Side-chain preferences of a nanobody modelled against an EthD domain-containing protein

The target is an EthD domain-containing protein from Mycobacteriales. Its site combines the face of a helical segment with a neighbouring loop that offers charged side chains and exposed backbone.

The target sequence is: MSAAVLFAWSSPTSQETDAEFNQWYDTVHAPQVKEAIGTEVRLNRYLLSEPNADNAATVPRYLAVYEFSDTDVATAHAALMGAFKGRKFDMSPTIDSKAGSMQWYTPVQ

The binder is a nanobody (VHH), which starts as: QVQLVESGGGLVQAEGSLRLSCLVSGDIGSVYVLGWYRQAPGKQREFVARIFGSNPPRYADSVRGRFTISKDNSKKTLYLQMGSLQPEDTAVYYCRLRGYDVYWGQGTQVTVSS

A model of the two together, with the target as the first chain:
């Protein structure tokens, strides 16, 4: 089967914190998420690009796509929650704690 | 360019205390995690403690309550205060910095006699 994915949405607290937020995300946060899910996790990050200006966000919004195939969604989710409970994440004050969300997908085929 | 130099290791009796230091030099930027790891003979290197920003320090379960990590930004020094030492704490202790790259010190030997 093809890889399952985690879509993890996050945003900085403001445009002014954007640079530090991304540095933290790439150098600290993403490695900790990959470690929590396990080996063989591939990450690509995207900036929300809203074509309709009426829907544009006032601060940057980012999507991290974590792909994994050597475990299933239930196991990866439990591992991620366990790492959070075990205080395996170092959190930056630049992340907007209220703006995040996560969705988990399995391959259709 | 970035260098980490540990000191303060030595021989100590069980239930004793030691304070390890790690002097950090070079351009380390503003976003980084500082920590201590250790490696006992014949074992893999294991996490001991880490500090990031104003987050509470994090510890391995085996040392929680006995060890305290701290840093002094003016001296660019990371500390590990080790108390209630036991023979199983015997290891080479390494300072680690994770920023855009990962840096390790050369280590300092801690030996706890019974």
């Amino acid at each position: 089967m093809s890889a399952a994915v985690l879509f993890a949405w996050s945003s900085p607290t403001s445009q002014e914190t954007d640079a530090e937020f991304n540095q933290w995300y790439d150098t600290v946060h993403a490695p900790q998420v990959k470690e929590a899910i396990g080996t063989e996790v591939r990450l690509n990050r995207y900036l929300l690009s809203e074509p309709n200006a009426d829907n544009a966000a006032t601060v940057p919004r980012y999507l991290a796509v974590y792909e994994f195939s050597d475990t299933d969604v239930a196991t990866a989710h439990a591992a991620l929650m366990g790492a959070f409970k075990g205080r395996k994440f170092d959190m930056s004050p630049t992340i907007d704690s209220k703006a995040g969300s996560m969705q988990w997908y399995t391959p259709v085929q | 360019q970035v260098q980490l130099v540990e000191s303060g290791g030595g021989l100590v009796q069980a239930e004793g205390s030691l304070r390890l230091s790690c002097l950090v030099s070079g351009d380390i930027g503003s976003v980084y995690v500082l920590g201590w790891y250790r490696q006992a003979p014949g074992k893999q290197r294991e996490f001991v403690a880490r500090i990031f920003g104003s987050n509470p320090p994090r510890y391995a379960d085996s040392v929680r309550g006995r060890f305290t990590i701290s840093k002094d930004n003016s001296k660019k020094t990371l500390y590990l205060q080790m108390g209630s030492l036991q023979p199983e704490d015997t290891a080479v202790y390494y300072c680690r910095l994770r920023g855009y790259d990962v840096y390790w010190g050369q280590g300092t030997q801690v030996t706890v006699s019974s």

All structures and outcomes described here are computed, not measured by experiment. Numbering runs sequentially along each chain and follows no antibody scheme.

The helical part of the site extends from target Glu20 to Glu35, and the loop from Arg87 to Pro93. The binder's CDR1 and CDR3 loops face the helical part, while CDR2 lies mainly along the target loop. Each design makes one swap in the running best, initially the starting nanobody.

The first swap, G99D, puts an acid in place of a CDR3 glycine that only grazes target Thr27. It yields a binder predicted to grip the target less firmly than the running best. No reliable pose emerges, so contacts cannot explain the loss.

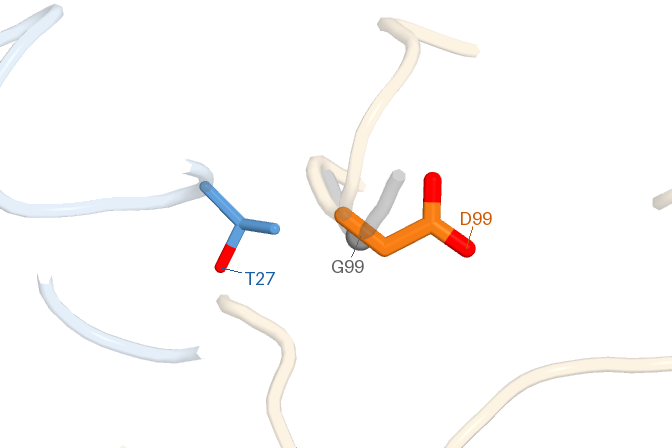
G99D beside target Thr27, with the old residue in gray, the new one in orange and the target in blue. These views use one predicted model apiece and draw its polar contacts as dashes; the description keeps to bonds found in a majority of the models.

R58E reverses the charge of binder Arg58, a CDR2 residue lying against the likewise positive target Arg87. When it is introduced, predicted binding is weakened. The pose is uncertain, but any relief of repulsion from Arg87 may be outweighed by bringing an acid near target Asp90.

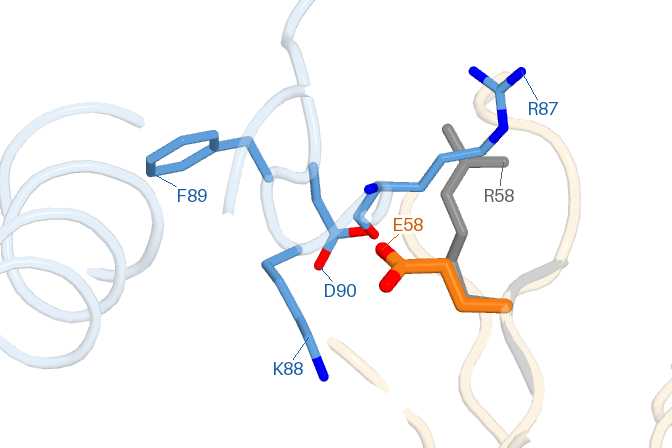
R58E laid onto the earlier pose, with target Arg87, Lys88, Phe89 and Asp90.

F52R replaces the CDR2 ring that rests on target Trp24, Asp90, Met91 and Ser92. The binder bearing it is predicted to fall far short of the running best. It has no dependable pose; a charged group is probably costly to bury between helix and loop.

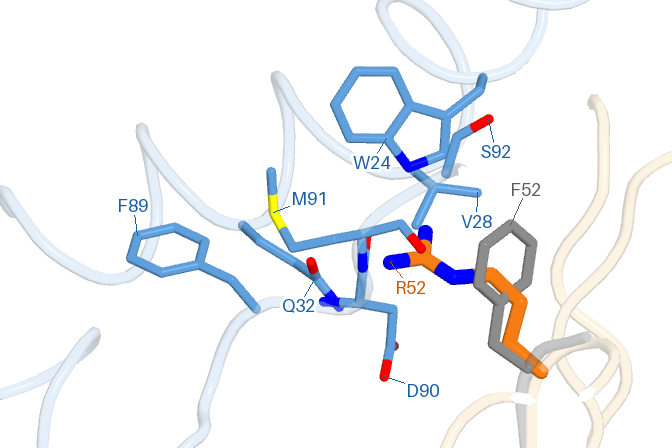
F52R laid onto the earlier pose, among target residues including Trp24, Asp90, Met91 and Ser92.

R98T shortens a CDR3 arginine that brushes target Thr27 and Pro31. The modelled grip is less firm than that of the running best. The new contacts are unresolved, though a short, branched threonine may reach the helix poorly.

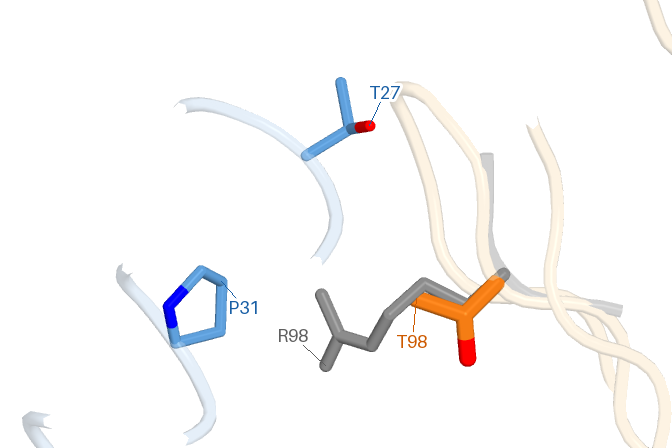
R98T with target Thr27 and Pro31.

N55D changes a CDR2 asparagine that hydrogen-bonds to the backbone of target Met91. With this swap, computed binding is greatly weakened. No clear pose results, but aspartate lacks the amide's hydrogen-bond donor and may be repelled by target Asp90.

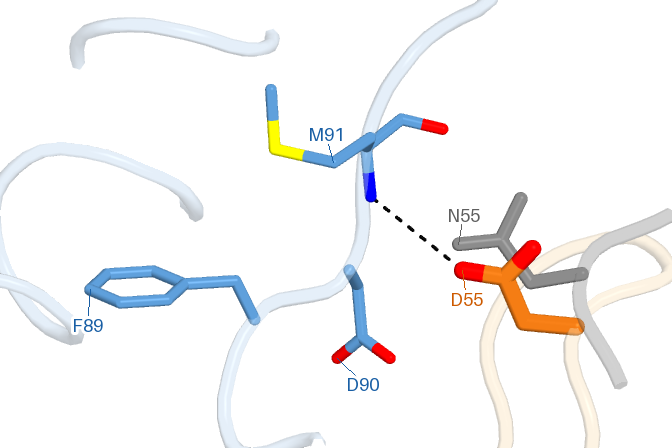
N55D with target Phe89, Asp90 and Met91.

F52L puts a smaller hydrophobic residue where binder Phe52 meets target Trp24 and Asp90 to Ser92. This binder is predicted to underperform the running best by a wide margin. It cannot be placed reliably, which suggests that this interface depends on the ring's broad surface.

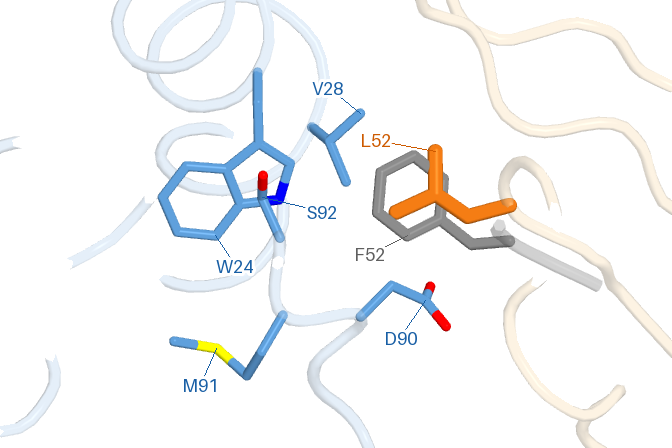
F52L with target Trp24, Val28, Asp90, Met91 and Ser92.

N55G removes the binder side chain that bonds to the backbone of target Met91. The resulting binder is expected to grip about as firmly as the running best, which keeps Asn55. Glycine makes no lasting target contact, so the bond appears dispensable, and the aspartate's penalty more likely comes from its charge.

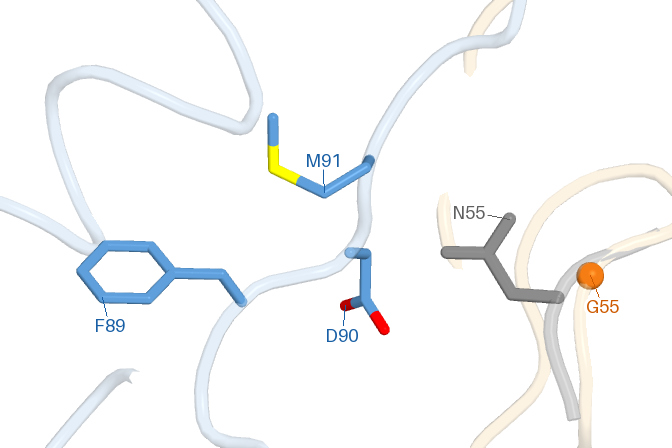
N55G with target Phe89, Asp90 and Met91.

S30I enlarges a CDR1 serine in marginal contact with target Gln23. On its introduction, predicted binding drops sharply. Without a trustworthy pose the cause is unclear, although a bulky, branched residue might disturb the shape of CDR1.

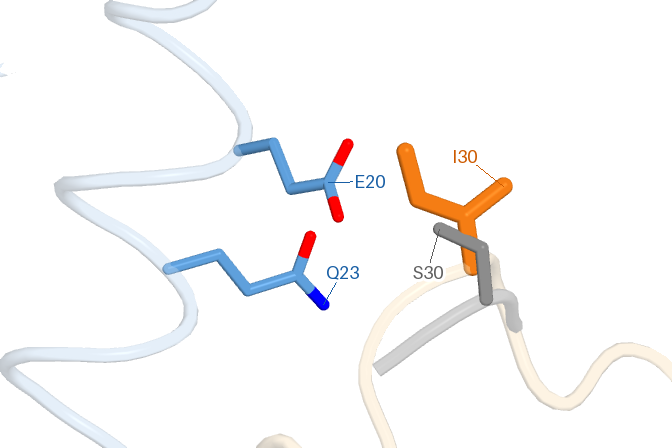
S30I with target Glu20 and Gln23.

R50W replaces a CDR2 arginine that hydrogen-bonds to the backbone of target Arg87 and Lys88 and lies against Asp90 in a salt bridge. The variant performs far below the running best in the predictions. Its pose is unsettled, plausibly because a rigid, neutral indole cannot reproduce that polar network.

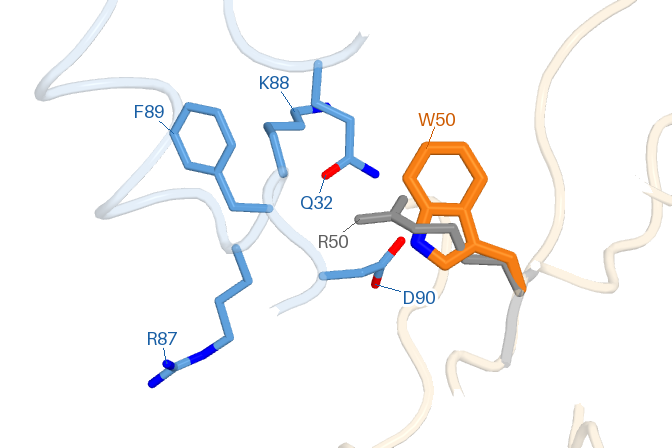
R50W laid onto the earlier pose, with target Gln32 and Arg87 to Asp90.

R50N puts a small amide in place of the same link to target Arg87, Lys88 and Asp90. It gives a looser predicted grip than the running best. Again no pose is reliable; asparagine may fit more easily than tryptophan, but lacks arginine's reach and charge.

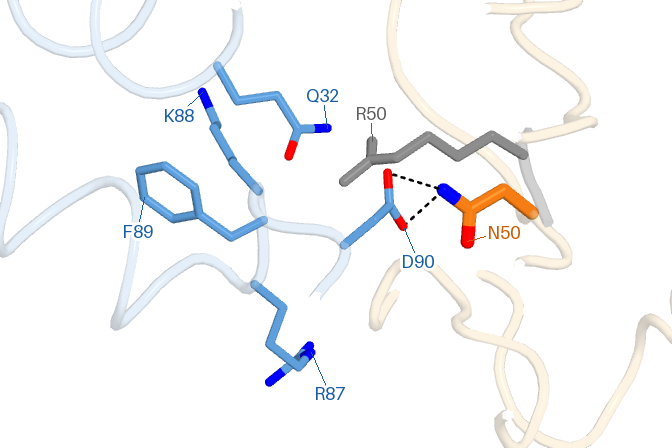
R50N with target Gln32 and Arg87 to Asp90.

R98L exchanges the binder arginine that skims target Thr27 and Pro31 for leucine. Predicted binding is improved, and this design becomes the running best. Leu98 settles against target Val28, Pro31 and Gln32, a largely nonpolar patch that probably suits it better than a charged group. Elsewhere, binder Val33 gains contact with target Asp90 and binder Arg50 packs against target Lys88, while binder Tyr100 leaves target Gln23 and Thr27.

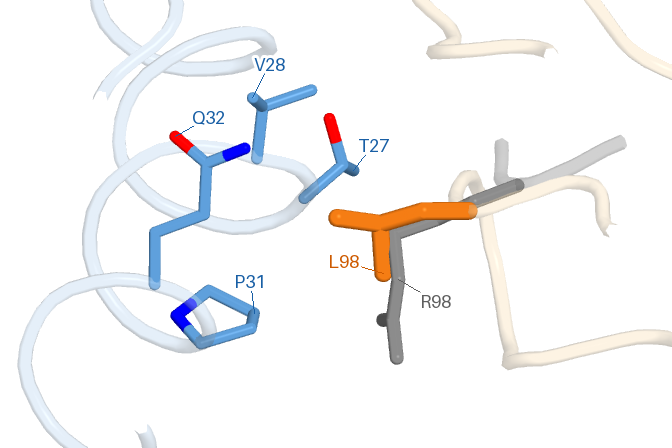
R98L with target Thr27, Val28, Pro31 and Gln32.

L98I substitutes an isomer for the leucine now touching target Val28, Pro31 and Gln32. The binder bearing it is computed to fare far worse than the running best. No dependable pose remains. Isoleucine, like threonine, branches next to the backbone, so shape seems to matter here as well as hydrophobicity.

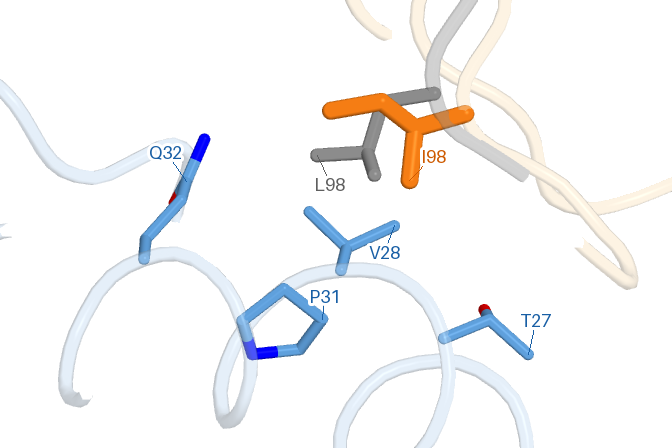
L98I with target Thr27, Val28, Pro31 and Gln32.

R58K changes the binder arginine lying against target Arg87 to lysine. It yields a firmer predicted grip and is carried forward with R98L. Lys58 hydrogen-bonds to the backbone of target Phe89 and forms a salt bridge with Asp90, apparently trading a repulsive neighbour for an attractive one. The gain comes even though binder framework residue Arg64 now lies near target Arg87.

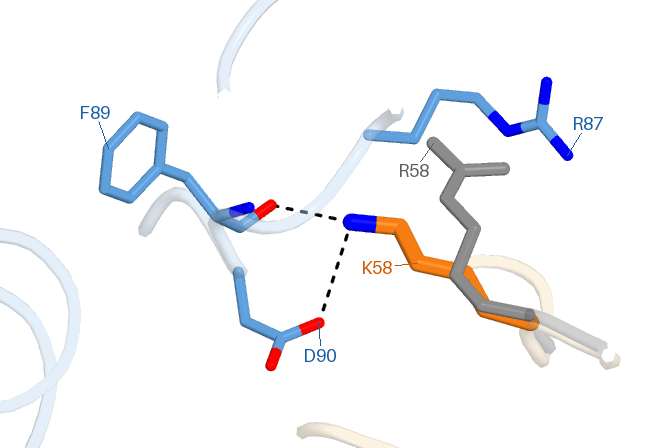
R58K with target Arg87, Phe89 and Asp90.

F52P places proline where the binder's ring covers target Trp24 and Asp90 to Ser92. When it enters the running best, modelled binding is severely weakened. The pose is undetermined; proline offers less surface and may also distort the CDR2 backbone.

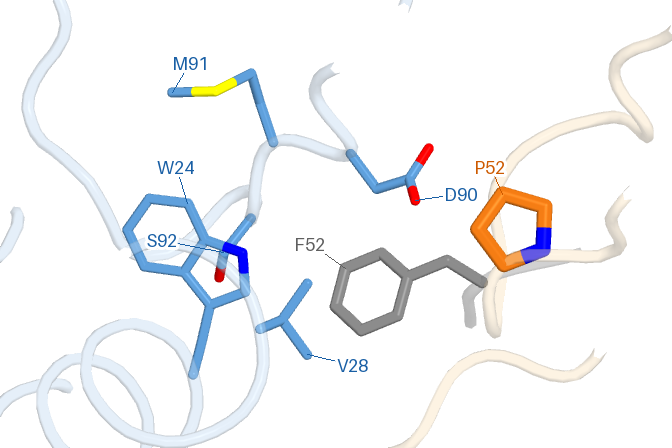
F52P with target Trp24, Val28, Asp90, Met91 and Ser92.

R96N alters a CDR3 arginine that only just reaches target Glu35. This binder is predicted to trail the running best badly. It has no reliable pose, and so slight a contact hardly explains the loss, though attraction between the opposite charges may contribute.

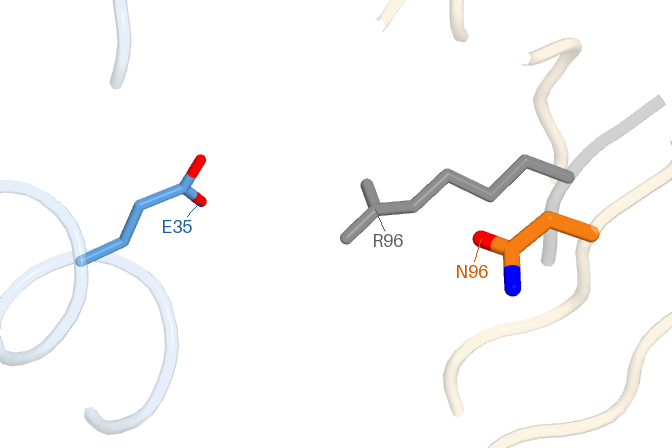
R96N with target Glu35.

G99Y adds an aromatic side chain where binder Gly99 grazes target Thr27. The result is predicted to grip far more firmly and becomes the running best. Tyr99 lies against Thr27, which also gains hydrogen bonds with the backbones of binder Val31 and Tyr100, and Tyr100 now rests on target Asp26. The tyrosine may both add surface and steady CDR3, seating its neighbours on the helix in a way that aspartate apparently cannot.

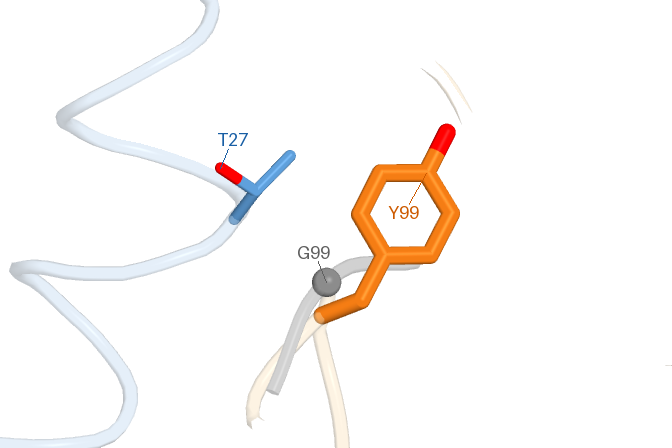
G99Y with target Thr27.

V31T introduces a hydroxyl into a CDR1 residue that touches target Gln23 and Trp24 and bonds through its backbone to Thr27. Predicted binding is left essentially unchanged, and Val31 stays. Threonine keeps the same contacts, presumably because it closely matches valine in shape.

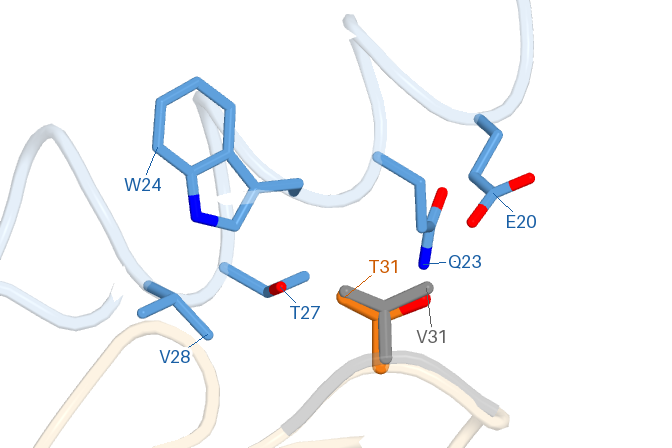
V31T with target residues including Gln23, Trp24 and Thr27.

L98Q puts an amide where the binder's leucine meets target Val28, Pro31 and Gln32. The binder bearing it is expected to underperform the running best. Gln98 retains Pro31 and hydrogen-bonds to the backbone of target Thr27, but that bond seems not to repay the lost packing against Val28 and Gln32.

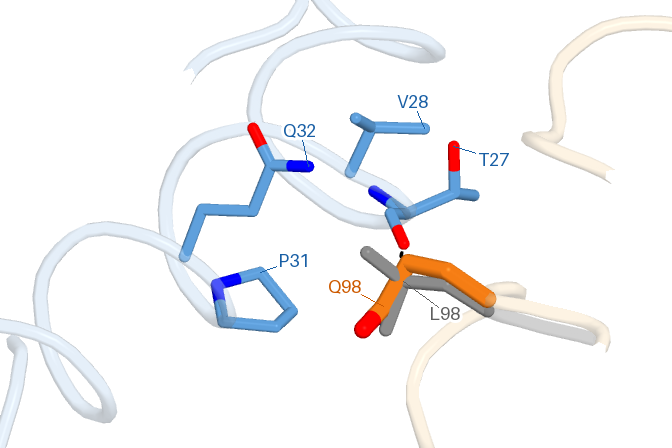
L98Q with target Thr27, Val28, Pro31 and Gln32.

F52L is now made in the current running best, where Phe52 still contacts target Trp24 and Asp90 to Ser92. The predicted grip is about equally firm, and Phe52 is retained. Leu52 touches Trp24 and Asp90 but not Met91 or Ser92. Since the same swap is very costly in the starting nanobody, the intervening swaps may together hold the binder well enough to tolerate a smaller residue.

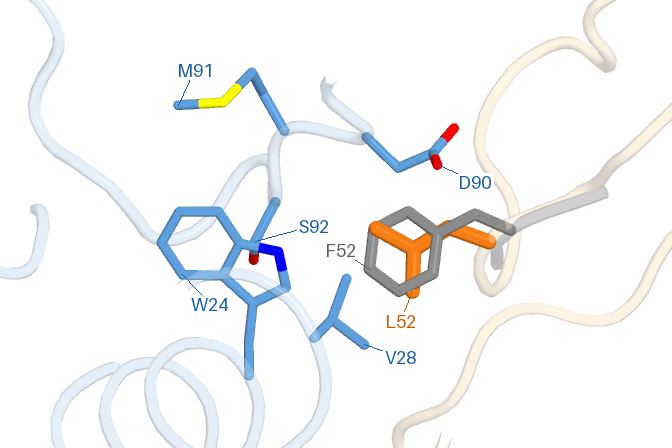
F52L in the later background, with target Trp24, Val28, Asp90, Met91 and Ser92.

The best design overall is R58K+R98L+G99Y, which has a confidently modelled interface and is predicted to bind far better than the start.

Its sequence is: QVQLVESGGGLVQAEGSLRLSCLVSGDIGSVYVLGWYRQAPGKQREFVARIFGSNPPKYADSVRGRFTISKDNSKKTLYLQMGSLQPEDTAVYYCRLLYYDVYWGQGTQVTVSS

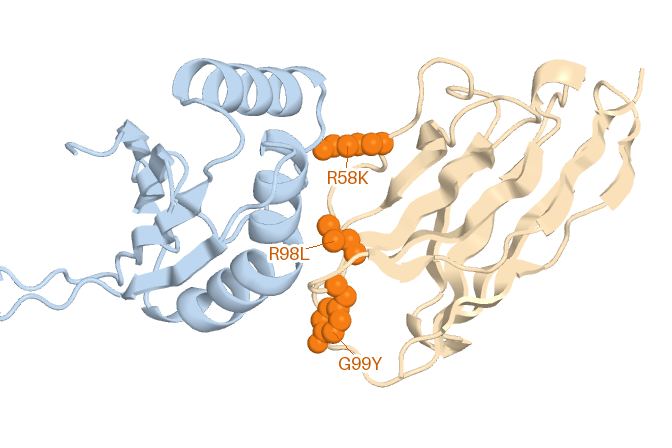
The whole final complex, with the target in pale blue, the binder in pale orange and the side chains that differ from the start as orange spheres.

Along the target loop, the predictions favor positive binder side chains that pair with Asp90 while bonding to nearby backbone, namely Arg50 and Lys58. Acids at binder positions 55 and 58 are disfavored, although the Asn55 side chain can be spared. Between the loop and target Trp24, binder position 52 is best kept hydrophobic. Phenylalanine serves throughout, leucine only in the improved background, and arginine and proline fare poorly.

Along the helix, the predictions favor binder Leu98 on target Val28, Pro31 and Gln32, and binder Tyr99 on target Thr27, supported by backbone bonds from binder Val31 and Tyr100. Position 31 accepts valine or threonine. Binder Arg96, which forms a salt bridge with target Glu35 in the final model, is worth keeping. The swaps to avoid in the binder are polar or beta-branched residues at 98, aspartate at 99 and isoleucine at 30. Positions with little initial contact deserve attention, since they produce both large predicted losses and the largest predicted gain.